Mutating a nanobody against a Leucobacter chlorite dismutase family protein

Target sequence: MSDPAFDLAPVSAAPEAQVEPDGPELLFSLFATFRVSSSHPVVLDGRDVPGIVRELEDVARELDDEGVVLRGWYDVSGVRSDADLLVWLQGIAPEDLQWSLRQLRRTALLAPLIRTWGALGIVVDDAGSVVEASTDPLVDTAPRQWLSITTATAHPGTVRAVSGDVTVQVAAAHGVGDADWIVTHEADELAWIVNHLRDAGDGSARLGVLAGRLVDPAEIIEVLQ

Starting nanobody (VHH): QVQLQESGGGLVQAGGSLRLSCAASGSIPSIWDLTWYRQAPGKQREWVATMDSRGKTEYASSVEGRFTLSRDNAKNTVYLQMNSLKPEDTAVYYCNLDDLVEDYWGQGTQVTVSS

Co-folded model of the target and the binder:
Amino acid sequence: MSDPAFDLAPVSAAPEAQVEPDGPELLFSLFATFRVSSSHPVVLDGRDVPGIVRELEDVARELDDEGVVLRGWYDVSGVRSDADLLVWLQGIAPEDLQWSLRQLRRTALLAPLIRTWGALGIVVDDAGSVVEASTDPLVDTAPRQWLSITTATAHPGTVRAVSGDVTVQVAAAHGVGDADWIVTHEADELAWIVNHLRDAGDGSARLGVLAGRLVDPAEIIEVLQ
Amino acid sequence: QVQLQESGGGLVQAGGSLRLSCAASGSIPSIWDLTWYRQAPGKQREWVATMDSRGKTEYASSVEGRFTLSRDNAKNTVYLQMNSLKPEDTAVYYCNLDDLVEDYWGQGTQVTVSS
């Protein structure tokens, strides 16, 4: 008999969540946006800027050691009034993603920021089946220069694409937040994403669209100015 | 929708103690982190301590050993017991609840530690 309540955290969340040796590992995508607070600005005066950047890089390495991939940081400033910076995380457990976001938010660079939006979904294939995290080809791809995230209440009809000019990932988010579907488009040129979305047609089920440019950790300071 | 209310701030002499409370109401998710941050005038907000929904706690090195998180599940309240207070602990303390999708903040409570 384990300890009261805490150690027994509703076990119904655990029984079929345990992966058999031959069963699939789920792949989750987590997106979070942050903005600079007008009341609580980022203060770098007297700070070791290279050390602040290194702290963020060290956290990304720590996440990776725990099986959480930080796929990228994105400059979303100027695109939406409620966000400046976006992070994209991938992992096999929501608890690890929660822990990862906590580690990032403890850093000197992110602690003063306001988190403005988040989305979490399970990556699926074209048949709507969950993908196997250990064998999914998108897990090992490098991030592309531009990212677009579309959220929707109905399946957008978008076909997953693992190669070509535009890379597309689809995730199911039913019951997690306001959206049922999260679709990412990545490309080396923003125009390729715009053309792809225009050619794909009807956006009537969309709740929102967010676009961003990939930045390295050193560039984040400029985004937050 | 979650609402957070901090209380328990005030003026205390160095070496003294205060207990802050963060009371949560509304639709509280089953997976969450509750975090205390603080911000002193002219400085950026910094992390102080976090409790997850399972009760696991972690502390910033500057407060470890002096500050303790606890909770009362019946009241949906997390407490920050602050002992051996120092003037550098003077700040507005904010509680934050994060459920992976949504991020909720209280309005903050002032803690002032006099020399």
């Amino acid at each position: 008999m384990s300890d009261p309540a805490f150690d027994l955290a509703p076990v119904s969340a655990a029984p079929e969540a345990q992966v058999e040796p031959d069963g699939p590992e789920l792949l989750f995508s987590l997106f979070a946006t942050f903005r600079v607070s007008s009341s609580h600005p980022v203060v770098l005066d007297g700070r070791d800027v290279p050390g602040i950047v290194r702290e963020l890089e060290d956290v990304a390495r720590e996440l990776d050691d725990e099986g959480v991939v930080l796929r990228g940081w994105y400059d979303v400033s100027g695109v939406r009034s409620d966000a400046d910076l976006l992070v994209w995380l991938q992992g096999i457990a929501p608890e690890d993603l929660q822990w990862s976001l906590r580690q990032l938010r403890r850093t000197a660079l992110l602690a003063p920021l306001i988190r403005t939006w988040g989305a979490l979904g399970i990556v699926v294939d074209d048949a709507g089946s969950v993908v196997e995290a250990s064998t999914d080809p998108l897990v090992d791809t490098a991030p592309r220069q531009w990212l677009s995230i579309t959220t929707a209440t109905a399946h957008p009809g978008t076909v997953r694409a693992v190669s070509g000019d535009v890379t597309v990932q689809v995730a199911a988010a039913h019951g997690v937040g306001d959206a049922d579907w999260i679709v990412t488009h990545e490309a080396d040129e923003l125009a390729w994403i715009v053309n792809h979305l225009r050619d794909a047609g009807d956006g009537s089920a969309r709740l929102g669209v967010l676009a961003g440019r990939l930045v390295d950790p050193a560039e984040i300071i400029e985004v937050l100015q | 929708q979650v609402q957070l209310q901090e209380s328990g701030g005030g003026l205390v002499q160095a070496g003294g103690s205060l207990r802050l409370s963060c009371a949560a109401s509304g639709s509280i998710p089953s997976i969450w982190d509750l975090t205390w941050y603080r911000q002193a005038p002219g400085k950026q907000r910094e992390w102080v301590a976090t409790m997850d929904s399972r009760g696991k706690t972690e502390y910033a090195s500057s407060v470890e050993g002096r500050f303790t998180l606890s909770r009362d599940n019946a009241k949906n309240t997390v407490y920050l017991q602050m002992n051996s207070l120092k003037p550098e602990d003077t700040a507005v303390y904010y509680c934050n609840l994060d459920d992976l999708v949504e991020d909720y903040w209280g309005q903050g409570t002032q803690v002032t530690v006099s020399s």

The site on this chlorite dismutase family protein includes a helix bearing Q98, R102, R105 and R106, the following loop and strand from A111 to L120, and a loop around H40. The nanobody meets it with all three CDR loops and part of its framework. Below, target residues are always labelled as such, and all others are the binder's. Numbering is sequential along each chain and follows no antibody scheme. All structures and changes in binding are computed, not measured.

1. Q: D99 in CDR3 has no consistent contact with the target. What does D99S do? A: It is predicted to strengthen binding greatly, and the variant becomes the incumbent, the best design so far and the base for further mutations. The binder shifts, the S99 backbone hydrogen-bonds to target R115, and I31 and L100 gain contacts with target Q98, while some framework hydrogen bonds disappear. A backbone bond does not require serine, so the small, neutral side chain may act indirectly, by letting the loop settle.

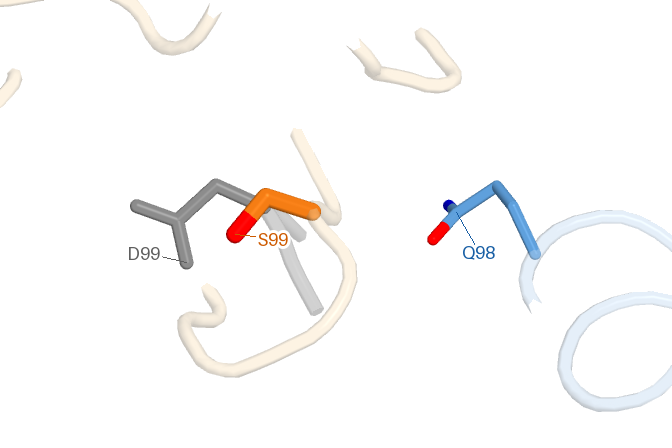
D99S near target Q98, with the old side chain gray, the new one orange and the target blue. Throughout, dashed lines are the polar contacts of just the one model drawn; only those that persist from model to model count as bonds in the text.

2. Q: V101 in CDR3 rests against target G118, A119, L120 and V176. How does V101D fare? A: It ranks lower, and valine stays. The aspartate only grazes target R115, the binder moves, and I31 loses its contacts with target E95 and Q98. A charged group probably suits this nonpolar patch poorly.

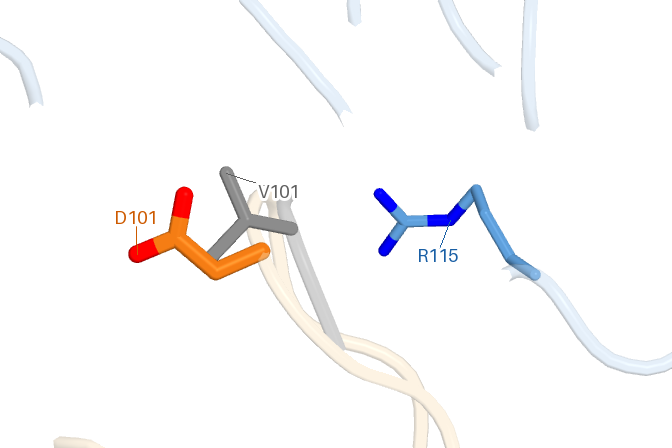
V101D with target R115, the old binder superimposed on the new pose.

3. Q: D98 in CDR3 forms salt bridges with target R105 and R115 and a backbone hydrogen bond to target Q98. What follows from D98S? A: The calculation strongly favors it, and it joins the incumbent. Serine keeps the backbone bond and gives up both bridges, while framework R45 gains contacts with target H40 and P112. A small, uncharged residue may fit here more easily than a carboxylate, which is costly to strip of water.

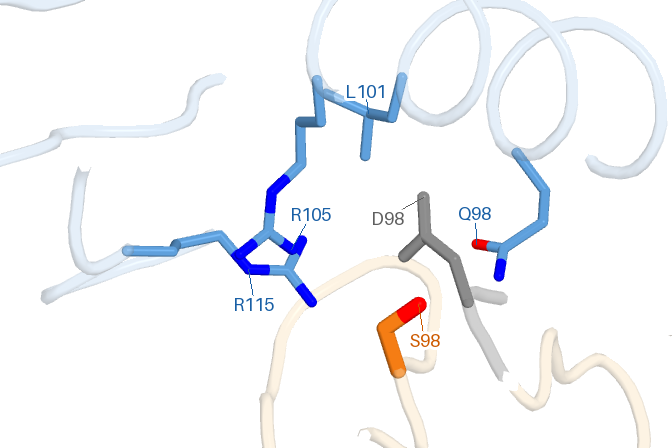
D98S among target Q98, L101, R105 and R115.

4. Q: K56 in CDR2 makes no lasting target contact. Does K56R matter? A: The variant ranks about the same and is not kept. Arginine finds no steady partner either, which probably explains the tie.

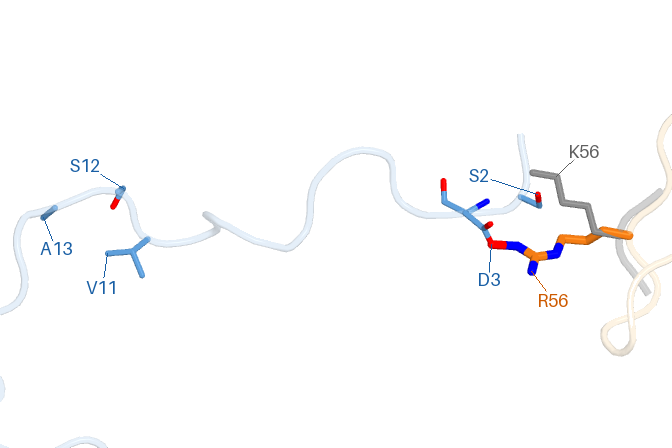
K56R with target S2, D3, V11, S12 and A13.

5. Q: With S98 in place, V101 lies against target G118, A119 and V176. What does V101D do in this setting? A: It is expected to hurt badly, and the incumbent stands. Aspartate merely brushes target R115 and G118, and the binder shifts, losing the I31 packing and the hydrogen bond from D33 to target Q98. Two backgrounds now suggest that position 101 needs nonpolar packing.

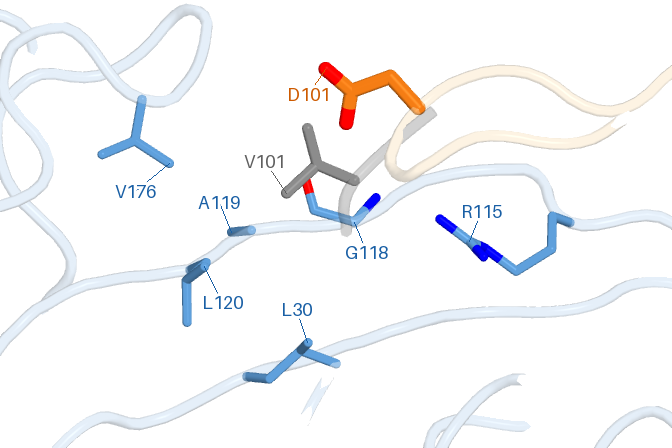
V101D with target L30, R115, G118, A119, L120 and V176.

6. Q: W32 in CDR1 makes only glancing contact with target Q98. What happens with W32N? A: The variant is more likely to bind, by the model, and becomes the incumbent. Asparagine touches target Q98 just as lightly. The binder repositions, but the contacts do not explain the gain.

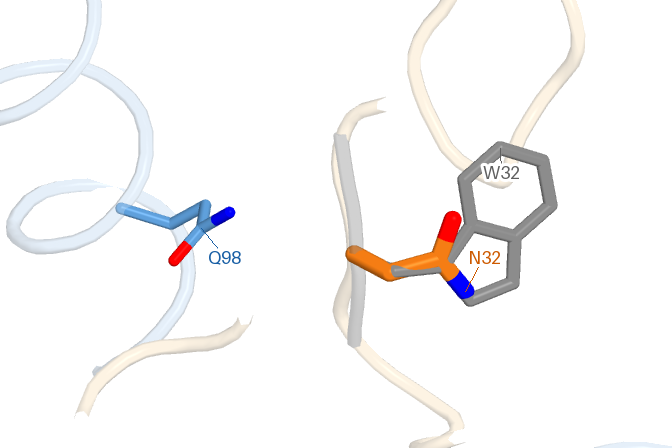
W32N beside target Q98.

7. Q: S30 in CDR1 has no regular partner on the target. What is the effect of S30G? A: Predicted binding is essentially unchanged, so serine stays. Glycine gains no contact, and its extra backbone freedom seems to matter little.

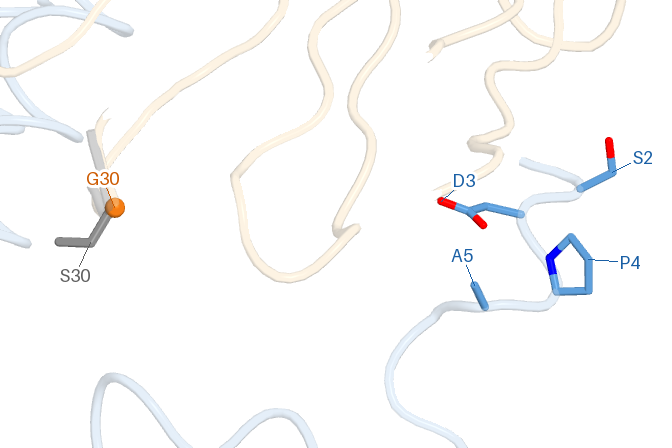
S30G with target S2, D3, P4 and A5.

8. Q: In CDR1, P29 has no stable target contact and N32 grazes target Q98. How do P29S and N32W fare together? A: The pair ranks higher and is carried forward. S29 lightly touches target L8, and W32 grazes target Q98. The binder shifts, bringing A24 and N76 against target F6 and Y37 against target A111. With tryptophan restored, only P29S separates this design from the lower-ranked variant 3, so removing the rigid proline may be what lets the binder settle better.

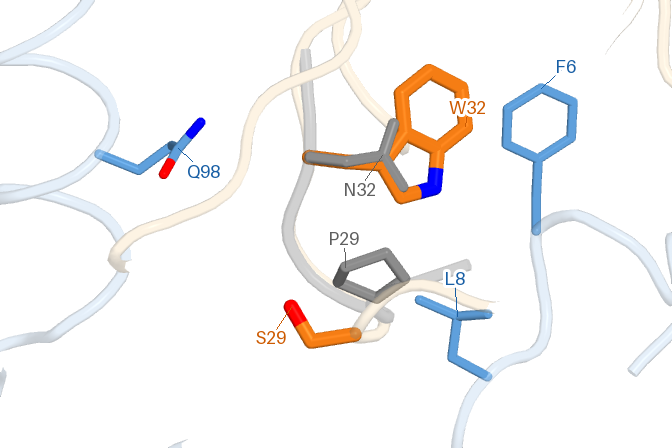
P29S and N32W with target F6, L8 and Q98.

9. Q: S27 in CDR1 skims target A5, and E58 in CDR2 forms a salt bridge with target R106. What do S27Y and E58Y do? A: They are predicted to weaken binding sharply and are dropped. Y27 has no steady contact, while Y58 lies against target R102 and hydrogen-bonds to it. D33 loses its hydrogen bond to target Q98. Removing an acid beside the arginine-rich helix is a plausible cause, though neither mutation is tested alone.

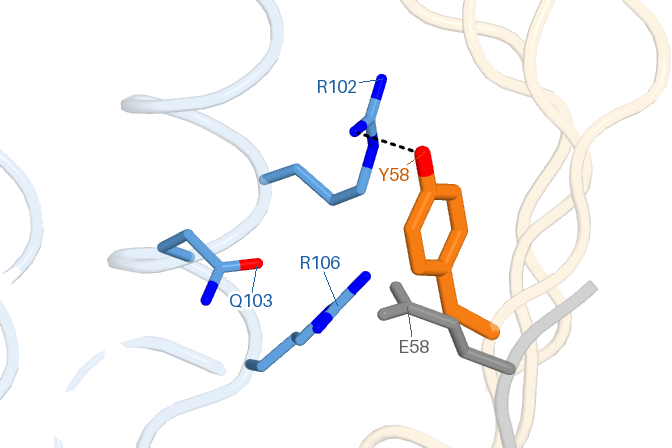
E58Y with target R102, Q103 and R106.

10. Q: D33 in CDR1 sits against target Q98 and R102, with a hydrogen bond to the first and a salt bridge to the second. How does D33E compare? A: It is strongly disfavored by the calculation, so aspartate stays. Glutamate keeps the packing and the bridge but loses the hydrogen bond, and I31 parts from target E95. Since the charge is the same, the extra methylene probably spoils a close fit.

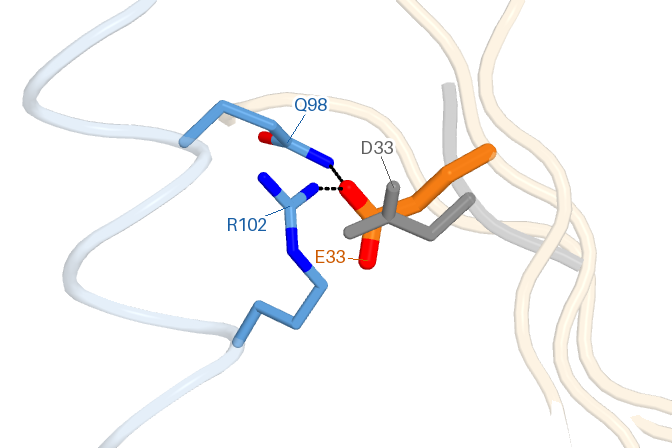
D33E with target Q98 and R102.

11. Q: S98 hydrogen-bonds through its backbone to target Q98. What does the reversion S98D do? A: It is expected to hurt, and serine is retained. Aspartate hydrogen-bonds to target Q98 and bridges to target R105, and contacts appear elsewhere too. These gains do not explain the result. As in variant 3, accommodating the charge may cost more than the bridge returns.

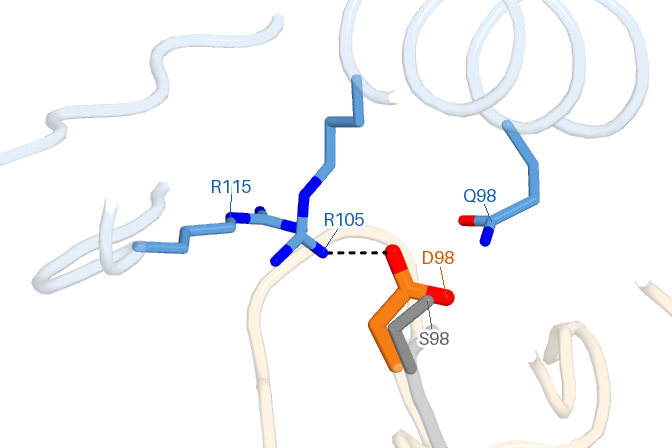
S98D with target Q98, R105 and R115.

12. Q: D33 engages target Q98 and R102, and the S99 backbone bonds to target R115. What comes of D33N with S99D? A: The variant is less likely to bind, by the model, and is set aside. N33 keeps the packing and hydrogen-bonds to target R102 and the backbone of target Q98, but cannot form a salt bridge. D99 keeps the backbone bond, and D52 and E58 gain bridges to target R102. The charge lost at 33, the charge added at 99, or both could be responsible.

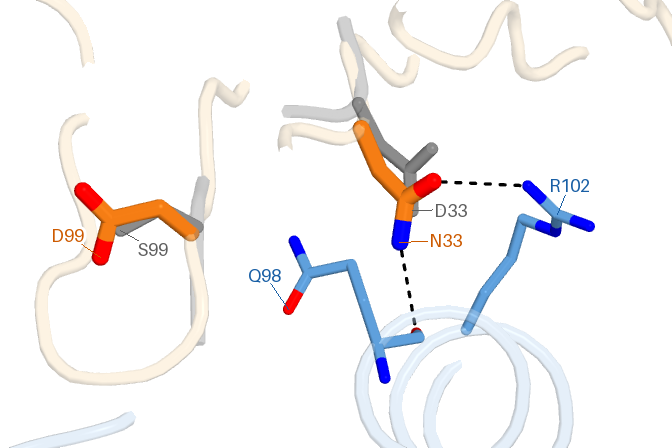
D33N and S99D with target Q98 and R102.

13. Q: I28 in CDR1 lightly touches target F6, D7 and A9. Where does I28R rank? A: About level with the incumbent, which stays. Arginine holds no steady contact. A24 and N76 leave target F6, while CDR3 gains contacts with target R115 and V176, so the changes may cancel.

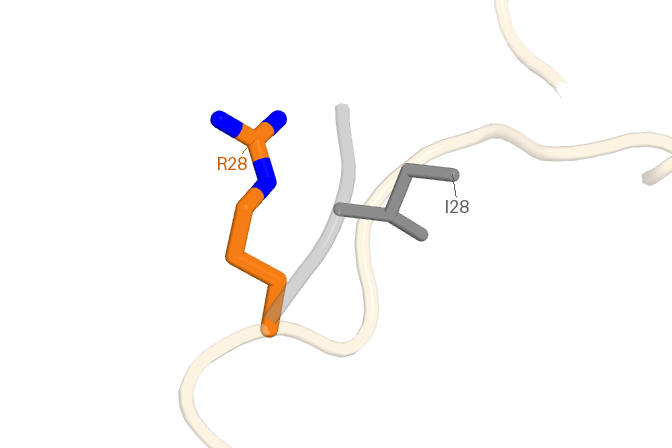
I28R, with the old binder superimposed on the new pose and no target residue near enough to draw.

14. Q: I31 in CDR1 rests on target E95 and Q98, and the S98 backbone bonds to target Q98. What do I31V and S98H do together? A: They rank far lower, and neither is kept. V31 reaches only target Q98, H98 keeps the backbone bond, and D33 loses its hydrogen bond to target Q98. Shorter reach at 31 or added bulk at 98 may disturb this cluster, but the variant cannot separate the two.

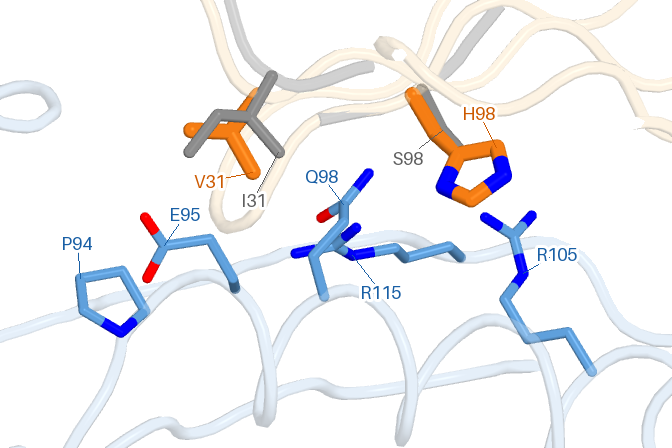
I31V and S98H with target P94, E95, Q98, R105 and R115.

15. Q: S27 just reaches target A5. What does S27V change? A: The calculation shows no clear preference, and serine stays. Valine has no steady contact, although E58 and V101 gain packing on target R106 and V176, respectively. Position 27 appears to contribute little directly.

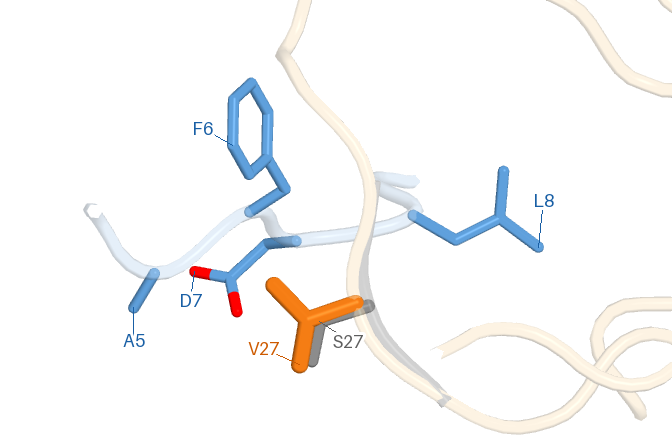
S27V with target A5, F6, D7 and L8.

The best design is variant 8, which carries P29S, D98S and D99S. It ranks far higher than the start, and its interface is predicted with confidence.

Final sequence: QVQLQESGGGLVQAGGSLRLSCAASGSISSIWDLTWYRQAPGKQREWVATMDSRGKTEYASSVEGRFTLSRDNAKNTVYLQMNSLKPEDTAVYYCNLSSLVEDYWGQGTQVTVSS

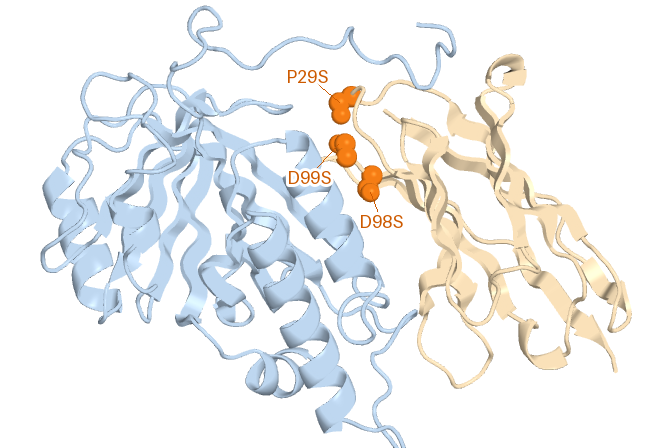
The whole final complex, target pale blue and binder pale orange, with side chains that differ from the start as orange spheres.

Against this target, the predictions favor acids at particular places along the arginine-rich helix: D33 opposite target R102, E58 opposite target R106, and D103 opposite target R105. At 33 the preference is for the short aspartate, which also bonds to target Q98. At 98 and 99 they favor small, neutral serines, with the backbone making the hydrogen bonds, and at 29 they prefer serine to proline.

Nonpolar side chains carry much of the remaining modelled interface: I31 on target E95 and Q98, L100 among target L30, P94 and L97, and V101 along target G118 to L120. Framework residues Y37, Q39, Q44 and R45 add packing and hydrogen bonds around target H40 and A111 to L113, though no variant tests them.

The predictions argue against aspartate at 98, 99 or 101 and a longer acid at 33. Less certainly, because the mutations come in pairs, they also discourage removing the charge at 33 or 58, shortening I31 or enlarging S98. Even on this positively charged surface, an added salt bridge does not always improve predicted binding.